# Mutations at the interface of a nanobody designed against HxsD

The starting design was a 117-residue nanobody (VHH) modelled against the His-Xaa-Ser system protein HxsD from the DPANN group, possibly a single domain of it. All structures and binding outcomes here were computed, and none was measured in an assay.

Target sequence: MCLENVNIDEKSKTMTVKLNPQLYSSSCVMRASYRFTDDFNVKVDGDPMSELEVRFSPKEEEDNPSEKDWRDLVDVFYNELIHTNVEEEQARRYADTRNALIGAAMKTIIEVPHKKKEKVAEK

Starting design: DVQLVESGGGVVQPGGSLRLSCVASGYLLSLYDYGWYRQAPGKEREKVAHIDISLETDYADSAKGRFTISRDESKNTVYLQMNSLRPEDTAAYYCRAGLNMVGKDYWGQGTLVTVSS

Here is the predicted structure of the unmutated complex.
């Protein structure tokens, strides 16, 4: 299979996926890749500021994946990346909302006790 | 690792029906092929039905027209609907999950089906 960012090397029995870290953070890539480590050797490498690389290979020398096997693996890996990315985005949104609510509550507490001084910590 | 738990076996009269369930747990369940196998006393284990990741199915001649394999990915469950059961269908039925590209096979504990008057 010859997708622009996917390379299959049948001689070495490896599949390499290159990923844009602006689309998939290093955290997202590591978490998604971890789910494959029971079944495959997985190596994550590269520069988290420019290009990440994930390489898959069989754990046993007698295993000989076909082109269809690698294609199925790529599809499952991209689905895991997307799923992980959505989970991280949802967690970030909850954290932002929670931090905004805590900030509003803290501001109310501070302003009520210091009505006379009104010297708000505007710094 | 994949774990498989079968259920739904029992005793039924000839001509009856049973539905076997196989609940899978683990990682990458959508990458696996699934199948039902059976083994009668004194016989070798034989394939009954198979379903691949594209949901294409395959059946042993003895099961065609009577048995249906299906998969519910939302429940990670594989079913075998068995209709028009015959005494020769009496066997232990096993669920299999296979990932051929890395030579992995997982099997359930089996569920017993007995077809008798």
């Amino acid at each position: 299979m010859c997708l622009e960012n996917v390379n299959i090397d049948e001689k070495s029995k490896t599949m390499t996926v290159k990923l844009n870290p602006q689309l998939y953070s290093s955290s997202c890539v590591m978490r998604a890749s971890y789910r494959f480590t029971d079944d495959f050797n997985v190596k994550v490498d590269g520069d988290p500021m420019s290009e990440l690389e994930v390489r898959f290979s069989p754990k046993e020398e007698e295993d000989n994946p076909s082109e269809k096997d690698w294609r199925d693996l790529v599809d499952v890996f991209y689905n895991e990346l997307i799923h992980t990315n959505v989970e991280e985005e949802q967690a970030r949104r909850y954290a932002d909302t929670r931090n905004a609510l805590i900030g509003a509550a803290m501001k109310t507490i501070i302003e009520v006790p210091h009505k006379k001084k009104e010297k708000v910590a505007e710094k | 690792d994949v774990q498989l738990v079968e259920s739904g076996g029992g005793v039924v009269q000839p001509g009856g029906s049973l539905r076997l369930s196989c609940v899978a747990s683990g990682y990458l369940l959508s990458l696996y092929d699934y199948g039902w196998y059976r083994q009668a006393p004194g016989k070798e284990r034989e394939k009954v039905a198979h379903i691949d990741i594209s949901l294409e199915t395959d059946y042993a001649d003895s099961a065609k027209g009577r048995f249906t394999i299906s998969r519910d990915e939302s429940k990670n469950t594989v079913y075998l609907q068995m209709n028009s059961l015959r005494p020769e269908d009496t066997a232990a039925y096993y669920c299999r999950a296979g990932l051929n590209m890395v030579g992995k096979d997982y099997w359930g504990q089996g569920t017993l089906v007995t077809v008798s008057s």

Residues were numbered sequentially along each chain, without an antibody numbering scheme. CDR1 lay across the target's helices, with Tyr27 against target Arg35, Leu28 against target Phe36, and Leu31 among target Phe40, Asp72, Leu73 and Val76. Ile53 of CDR2 met target Asp72. CDR3 covered the target's loop residues Asp38, Asp39 and Phe40, and its Met101 also reached target Pro65, Asp69, Trp70 and Leu73. Binder Asp1 and Tyr32 added hydrogen bonds to target Asp38 and Asp39, respectively.

Each candidate was made from, and compared with, the best design so far, called the reference.

## 1. p.Leu99Ser + p.Tyr106Arg

In CDR3, Leu99 rested against target Asp39, which Tyr106 only grazed. The predicted outcome was a loss of binding. The candidate could not be placed reliably on the target. Arginine might have complemented the aspartate, but serine offered less packing surface than leucine, and their effects could not be separated.

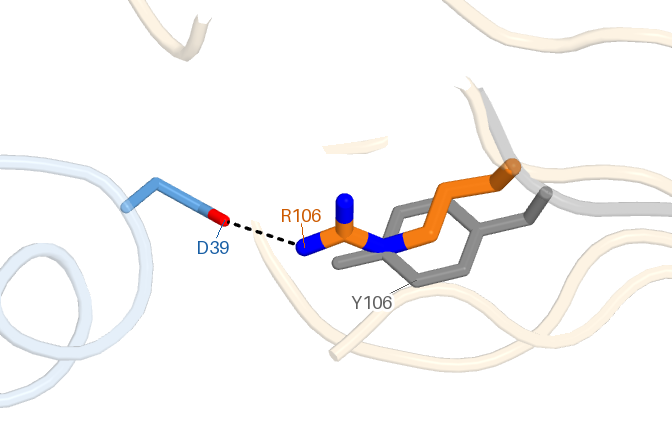
Close-up of p.Tyr106Arg near target Asp39, with the old side chain in gray, the new one in orange and target residues in blue. Only one of the repeated predictions is pictured each time, with dashes for its possible hydrogen bonds; a bond that most other predictions lack is treated as absent in the text.

## 2. p.Tyr27Val + p.Ser30Trp + p.Leu31Ile

In CDR1, Tyr27 lay against target Arg35, Ser30 brushed target Val76, and Leu31 contacted target Phe40, Asp72, Leu73 and Val76. For this variant, predicted affinity fell. No dependable binding arrangement emerged. A lost ring, added bulk or altered branching could each have disturbed the loop's fit.

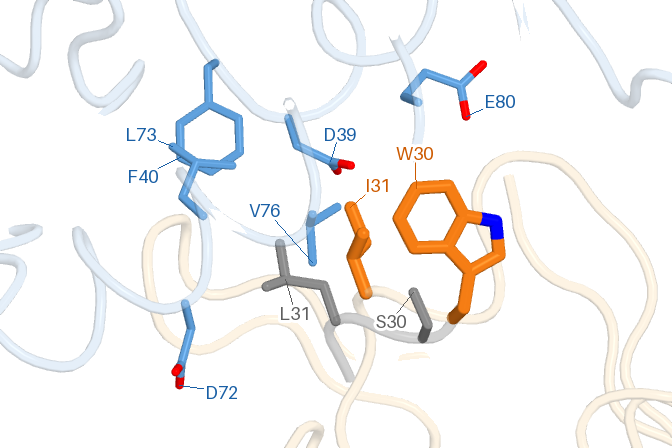
Close-up of p.Leu31Ile and p.Ser30Trp with target Phe40, Asp72, Leu73 and Val76.

## 3. p.Leu28Gly + p.Ser30Glu + p.Ser54Asp

Leu28 leaned on target Phe36, Ser30 skimmed target Val76, and Ser54 in CDR2 had no consistent partner. Computed affinity after these mutations was essentially unchanged, and they were not retained.

Asp54 formed a salt bridge with target Lys68. Gly28 and Glu30 lightly touched target Val76, with Glu30 also grazing target Asn79, while binder Leu31 lost target Phe40. The new charge pair may have offset the reduced packing.

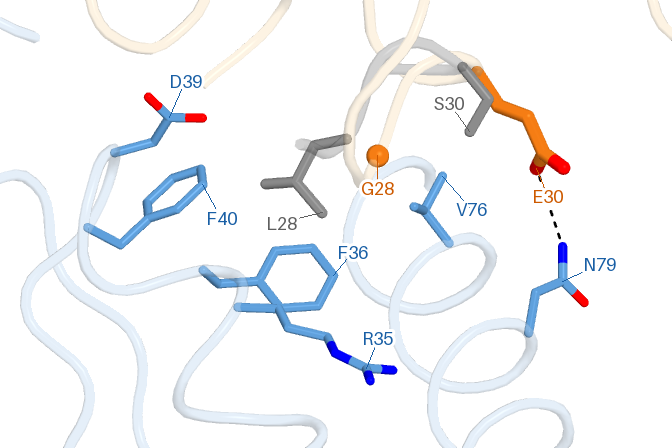
Close-up of p.Leu28Gly and p.Ser30Glu with target Phe36, Val76 and Asn79.

## 4. p.Leu28Ser + p.Leu99Ile

These leucines contacted target Phe36 from CDR1 and target Asp39 from CDR3. In this variant, the modelled association was weaker than in the reference, and its placement was uncertain. Because glycine had been tolerated at position 28, loss of that leucine was an incomplete explanation. Serine's polarity or isoleucine's branching near the backbone may have contributed.

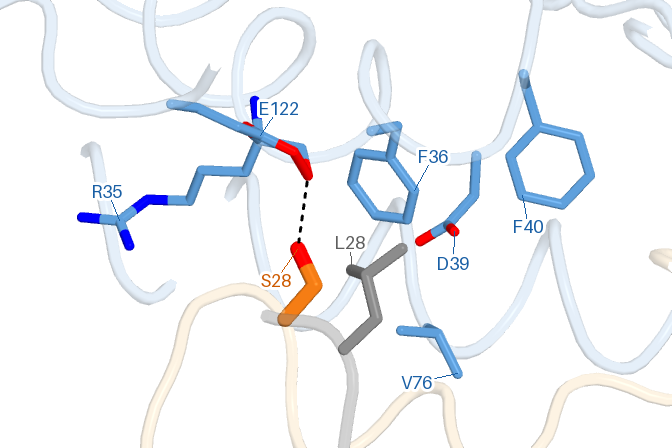
Close-up of p.Leu28Ser with target Arg35, Phe36, Asp39 and Val76.

## 5. p.Ser30Trp

Ser30 of CDR1 made only glancing contact with target Val76. The predicted outcome of this mutation was a loss of binding, with no reliable complex to inspect. The rigid indole was probably too bulky beside the target helix, where flexible glutamate had been accommodated. This mutation alone could have accounted for the decline in candidate 2.

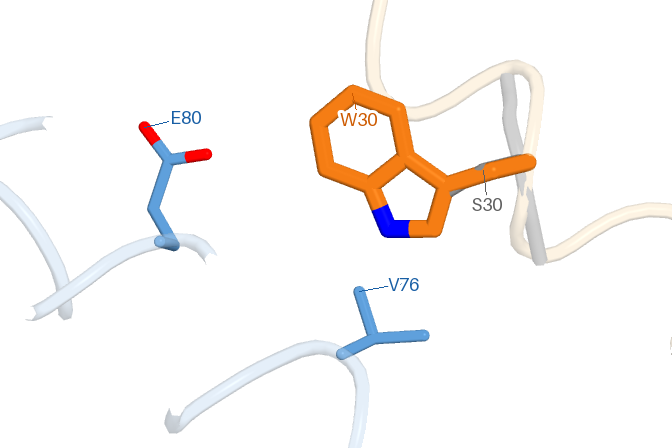
Close-up of p.Ser30Trp with target Val76 and Glu80.

## 6. p.Leu28Ile + p.Lys104Glu

Leu28 sat against target Phe36. Lys104 in CDR3 hydrogen-bonded to the backbone of target Asp38 and both packed against and formed a salt bridge with target Asp39. For this variant, expected affinity fell, and the binding position was unresolved. Placing glutamate beside target aspartates was a plausible cause, although isoleucine's contribution remained unknown.

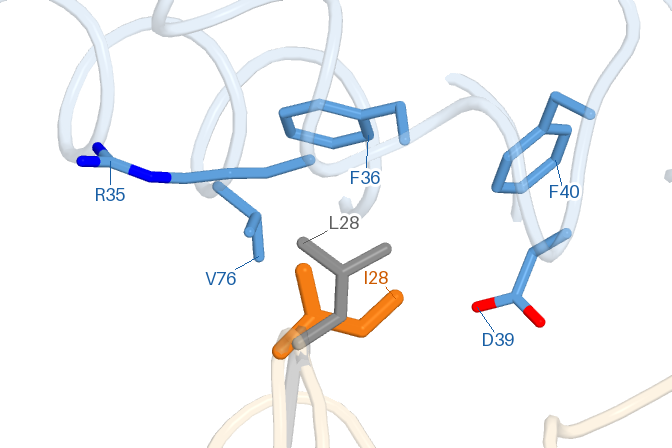
Close-up of p.Leu28Ile near target Phe36, Asp39 and Val76, with the variant overlaid on the earlier design's pose.

## 7. p.Ile53Arg

Ile53 of CDR2 presented a hydrocarbon side chain to target Asp72. Predicted affinity after this mutation improved, and the candidate became the reference.

Arg53 formed salt bridges with target Asp69 and Asp72. Matching this acidic helix face apparently outweighed the nearby positive charge of target Lys68. It also seemed to compensate for contacts lost between binder Leu31 and target Phe40, binder Tyr32 and target Asp39, and binder Met101 and target Trp70.

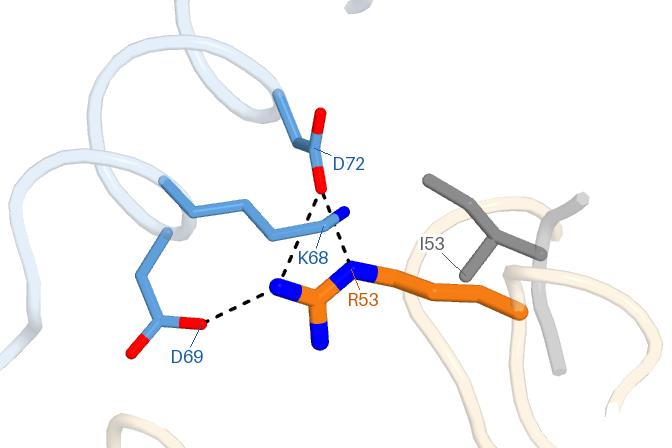
Close-up of p.Ile53Arg with target Lys68, Asp69 and Asp72.

## 8. p.Leu28Ala + p.Ser54Asp

In the new reference, Leu28 contacted target Phe36 and Asp39, and Ser54 just reached target Lys68. In this variant, the modelled association was stronger, and both mutations were carried forward.

Asp54 paired with target Lys68, while Ala28 only brushed target Phe36 and Val76. Hydrogen bonds appeared from binder Tyr27 to target Arg35 and from binder Tyr32 and Tyr106 to target Asp39, although binder Lys104 lost its salt bridge. Asp54 may have eased the repulsion between binder Arg53 and target Lys68, or the smaller alanine may have let CDR1 settle.

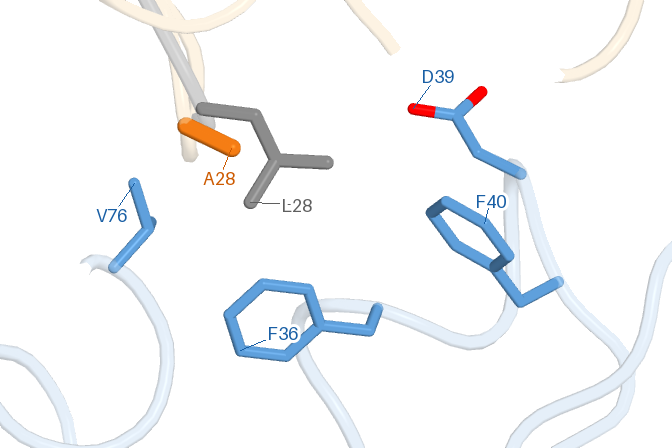
Close-up of p.Leu28Ala with target Phe36, Asp39, Phe40 and Val76.

## 9. p.Asp54Trp

Asp54 of CDR2 held a salt bridge with target Lys68. The predicted outcome of its replacement was a loss of binding. Trp54 lay against that lysine, and binder Arg53 was no longer close to its charge. Even so, aromatic packing was apparently a poorer match here than an opposite charge.

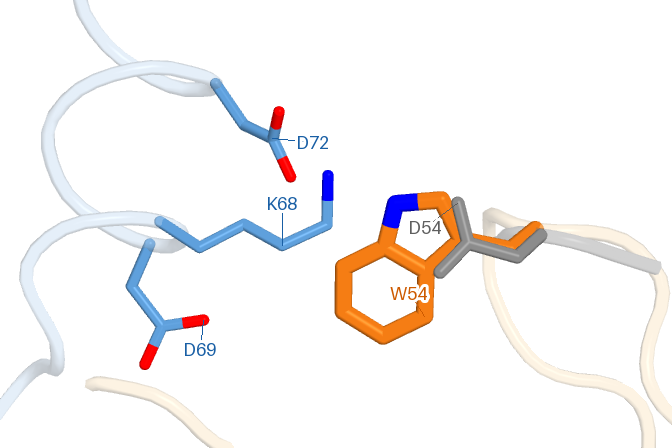
Close-up of p.Asp54Trp with target Lys68, Asp69 and Asp72.

## 10. p.Ala28Gly + p.Ser30Glu + p.Gly98Asp

Ala28 grazed target Phe36 and Val76, Ser30 grazed the same valine, and Gly98 in CDR3 had no regular target contact. For this variant, predicted affinity rose, and it became the reference.

Gly28 and Glu30 touched target Val76 only lightly, and Asp98 found no lasting partner. The contacts did not explain the gain, and no single mutation could be credited.

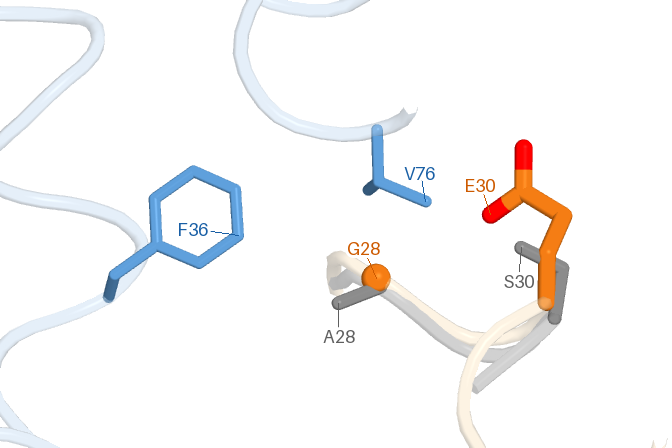
Close-up of p.Ala28Gly and p.Ser30Glu with target Phe36 and Val76.

## 11. p.Glu56Asp

Glu56 of CDR2 made no persistent contact with the target. Computed affinity after this mutation was about the same, so the reference was kept. Asp56 likewise lacked a partner, although binder Lys104 gained packing against target Asp39. Shortening an unengaged side chain while preserving its charge probably mattered little.

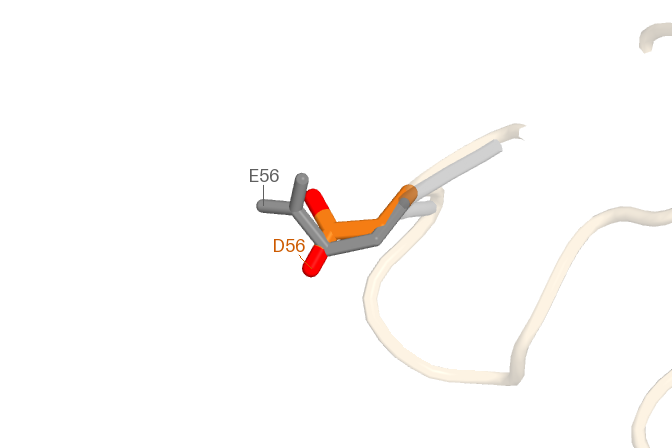
Close-up of p.Glu56Asp, with no target residue near enough to be drawn.

## 12. p.Tyr27Phe + p.Leu99Tyr

Tyr27 in CDR1 rested on target Arg35 and Glu80, and Leu99 in CDR3 on target Asp39 and Phe40. In this variant, the modelled association was stronger, and both mutations were retained.

Phe27 kept those neighbours and added target Phe36, whereas Tyr99 contacted only target Asp39. Binder Glu30 settled against target Val76, and binder Lys104 regained its salt bridge. The hydrogen bonds from binder Asp1 and Tyr32 disappeared, as did a contact between binder Val102 and target Pro58. Closer CDR1 packing and the restored charge pair may have helped, but neither mutation was tested alone.

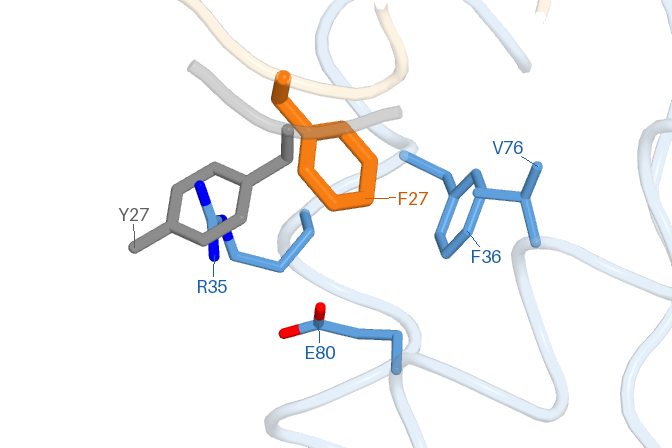
Close-up of p.Tyr27Phe with target Arg35, Phe36, Val76 and Glu80.

## 13. p.Met101Arg

Met101 of CDR3 nestled among target Phe40, Pro65 and Asp69. The predicted outcome of this mutation was a large loss of binding, and no credible placement was found. Despite the nearby aspartate, the site probably favored a flexible nonpolar chain, since burying a charge between phenylalanine and proline would be costly.

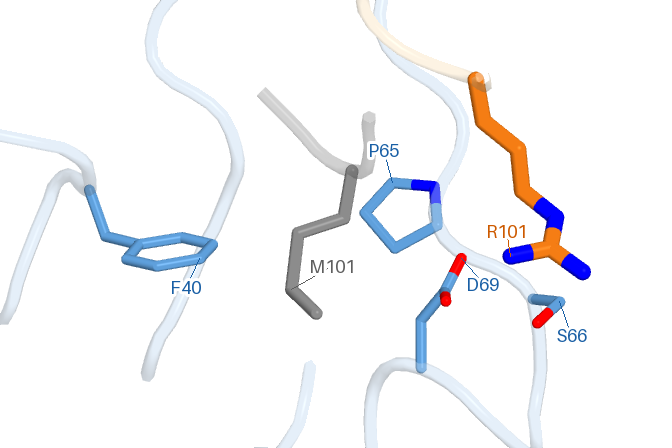
Close-up of p.Met101Arg near target Phe40, Pro65 and Asp69, with the variant overlaid on the earlier design's pose.

## 14. p.Asp105Ser

Asp105 of CDR3 had no stable partner on the target. For this variant, predicted affinity stayed roughly level, and the mutation was not adopted. Ser105 also remained unengaged, while binder Asp54 came near the similarly charged target Asp72. The charge at position 105 appeared dispensable.

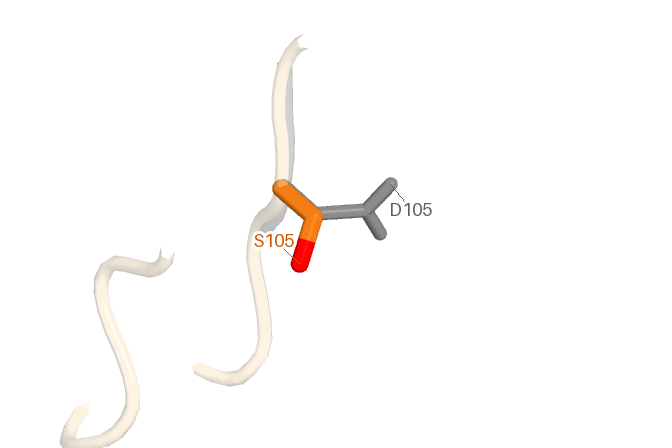
Close-up of p.Asp105Ser, with no target residue within drawing range.

## 15. p.Lys104His

Lys104 of CDR3 hydrogen-bonded to the backbone of target Asp38 and formed a salt bridge with target Asp39. Predicted affinity after this mutation was greatly reduced. His104 kept neither interaction and merely brushed target Asp39. Shorter and mostly uncharged at neutral pH, histidine probably lacked the reach and charge for this acidic loop, consistent with the decline when glutamate was included in candidate 6.

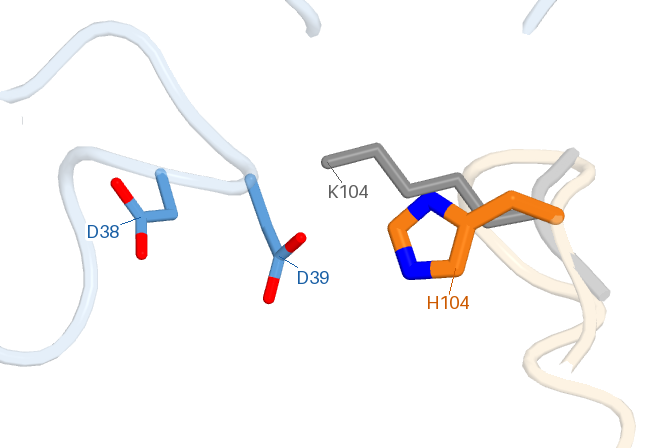
Close-up of p.Lys104His with target Asp38 and Asp39.

## 16. p.Leu31Phe

Leu31 of CDR1 fitted against target Asp72, Leu73 and Val76. In this variant, the modelled association was far weaker, and the nanobody had no well-defined position. Phenylalanine preserved hydrophobicity, so size or shape was the likelier problem. Isoleucine had also appeared here in a lower-ranked candidate, though alongside other mutations.

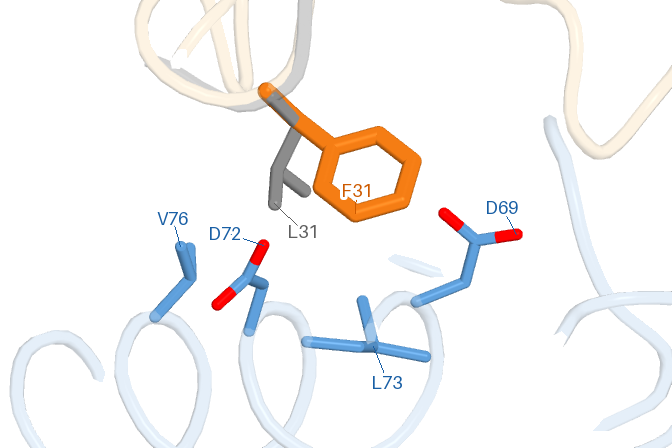
Close-up of p.Leu31Phe near target Asp72, Leu73 and Val76, with the variant overlaid on the earlier design's pose.

## 17. p.Arg53Asp + p.Asp54Gln + p.Met101Val

Arg53 bridged target Asp69 and Asp72 near target Lys68, Asp54 paired with that lysine, and Met101 contacted target Phe40, Pro65 and Asp69. The predicted outcome was a large loss of binding, without a trustworthy complex. Aspartate would have faced an acidic surface, glutamine could not form a salt bridge, and valine lacked methionine's reach. Any of these could have contributed.

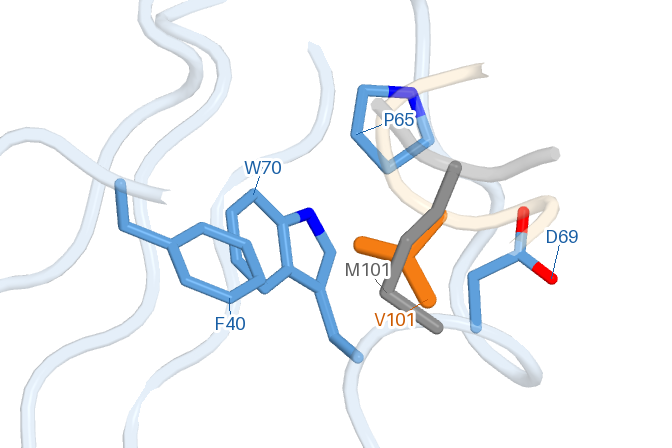
Close-up of p.Met101Val with target Phe40, Pro65, Asp69 and Trp70.

## The final design and what the predictions favored

Candidate 12 was the best design overall. Its predicted binding was far better than the starting design's, and its interface was modelled with confidence. Relative to the start, it carried p.Tyr27Phe + p.Leu28Gly + p.Ser30Glu + p.Ile53Arg + p.Ser54Asp + p.Gly98Asp + p.Leu99Tyr.

Final design: DVQLVESGGGVVQPGGSLRLSCVASGFGLELYDYGWYRQAPGKEREKVAHIDRDLETDYADSAKGRFTISRDESKNTVYLQMNSLRPEDTAAYYCRADYNMVGKDYWGQGTLVTVSS

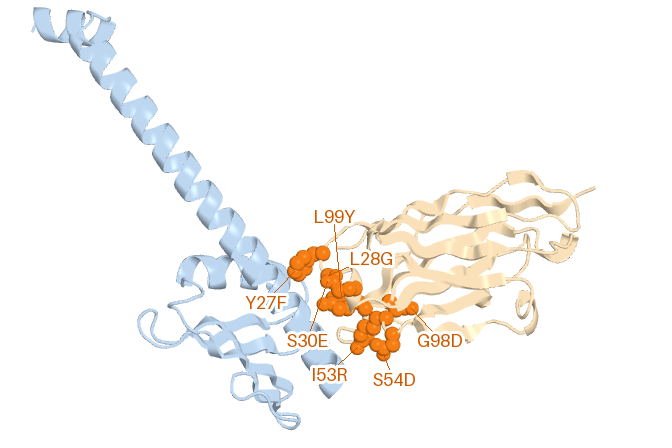
The whole final complex, with the target in pale blue, the binder in pale orange and side chains differing from the start as orange spheres.

The predictions favored matched charges around closely fitted nonpolar contacts. The clearest charge preferences were binder Arg53 facing target Asp69 and Asp72, binder Asp54 facing target Lys68, and binder Lys104 reaching target Asp38 and Asp39. For packing, they favored leucine at binder position 31 against target Leu73 and Val76, and methionine at 101 between target Phe40 and Pro65. Binder Val102, which was never varied, covered target Asp39 and Phe40.

Aromatic residues at binder positions 27 and 99, a small residue at 28 and glutamate at 30 were supported only in combinations. Binder positions 56 and 105 tolerated the mutations tried. The predictions argued against bulky rings at binder positions 30, 31 and 54, arginine in the largely nonpolar site at 101, and giving up the long, positively charged side chains at 53 and 104.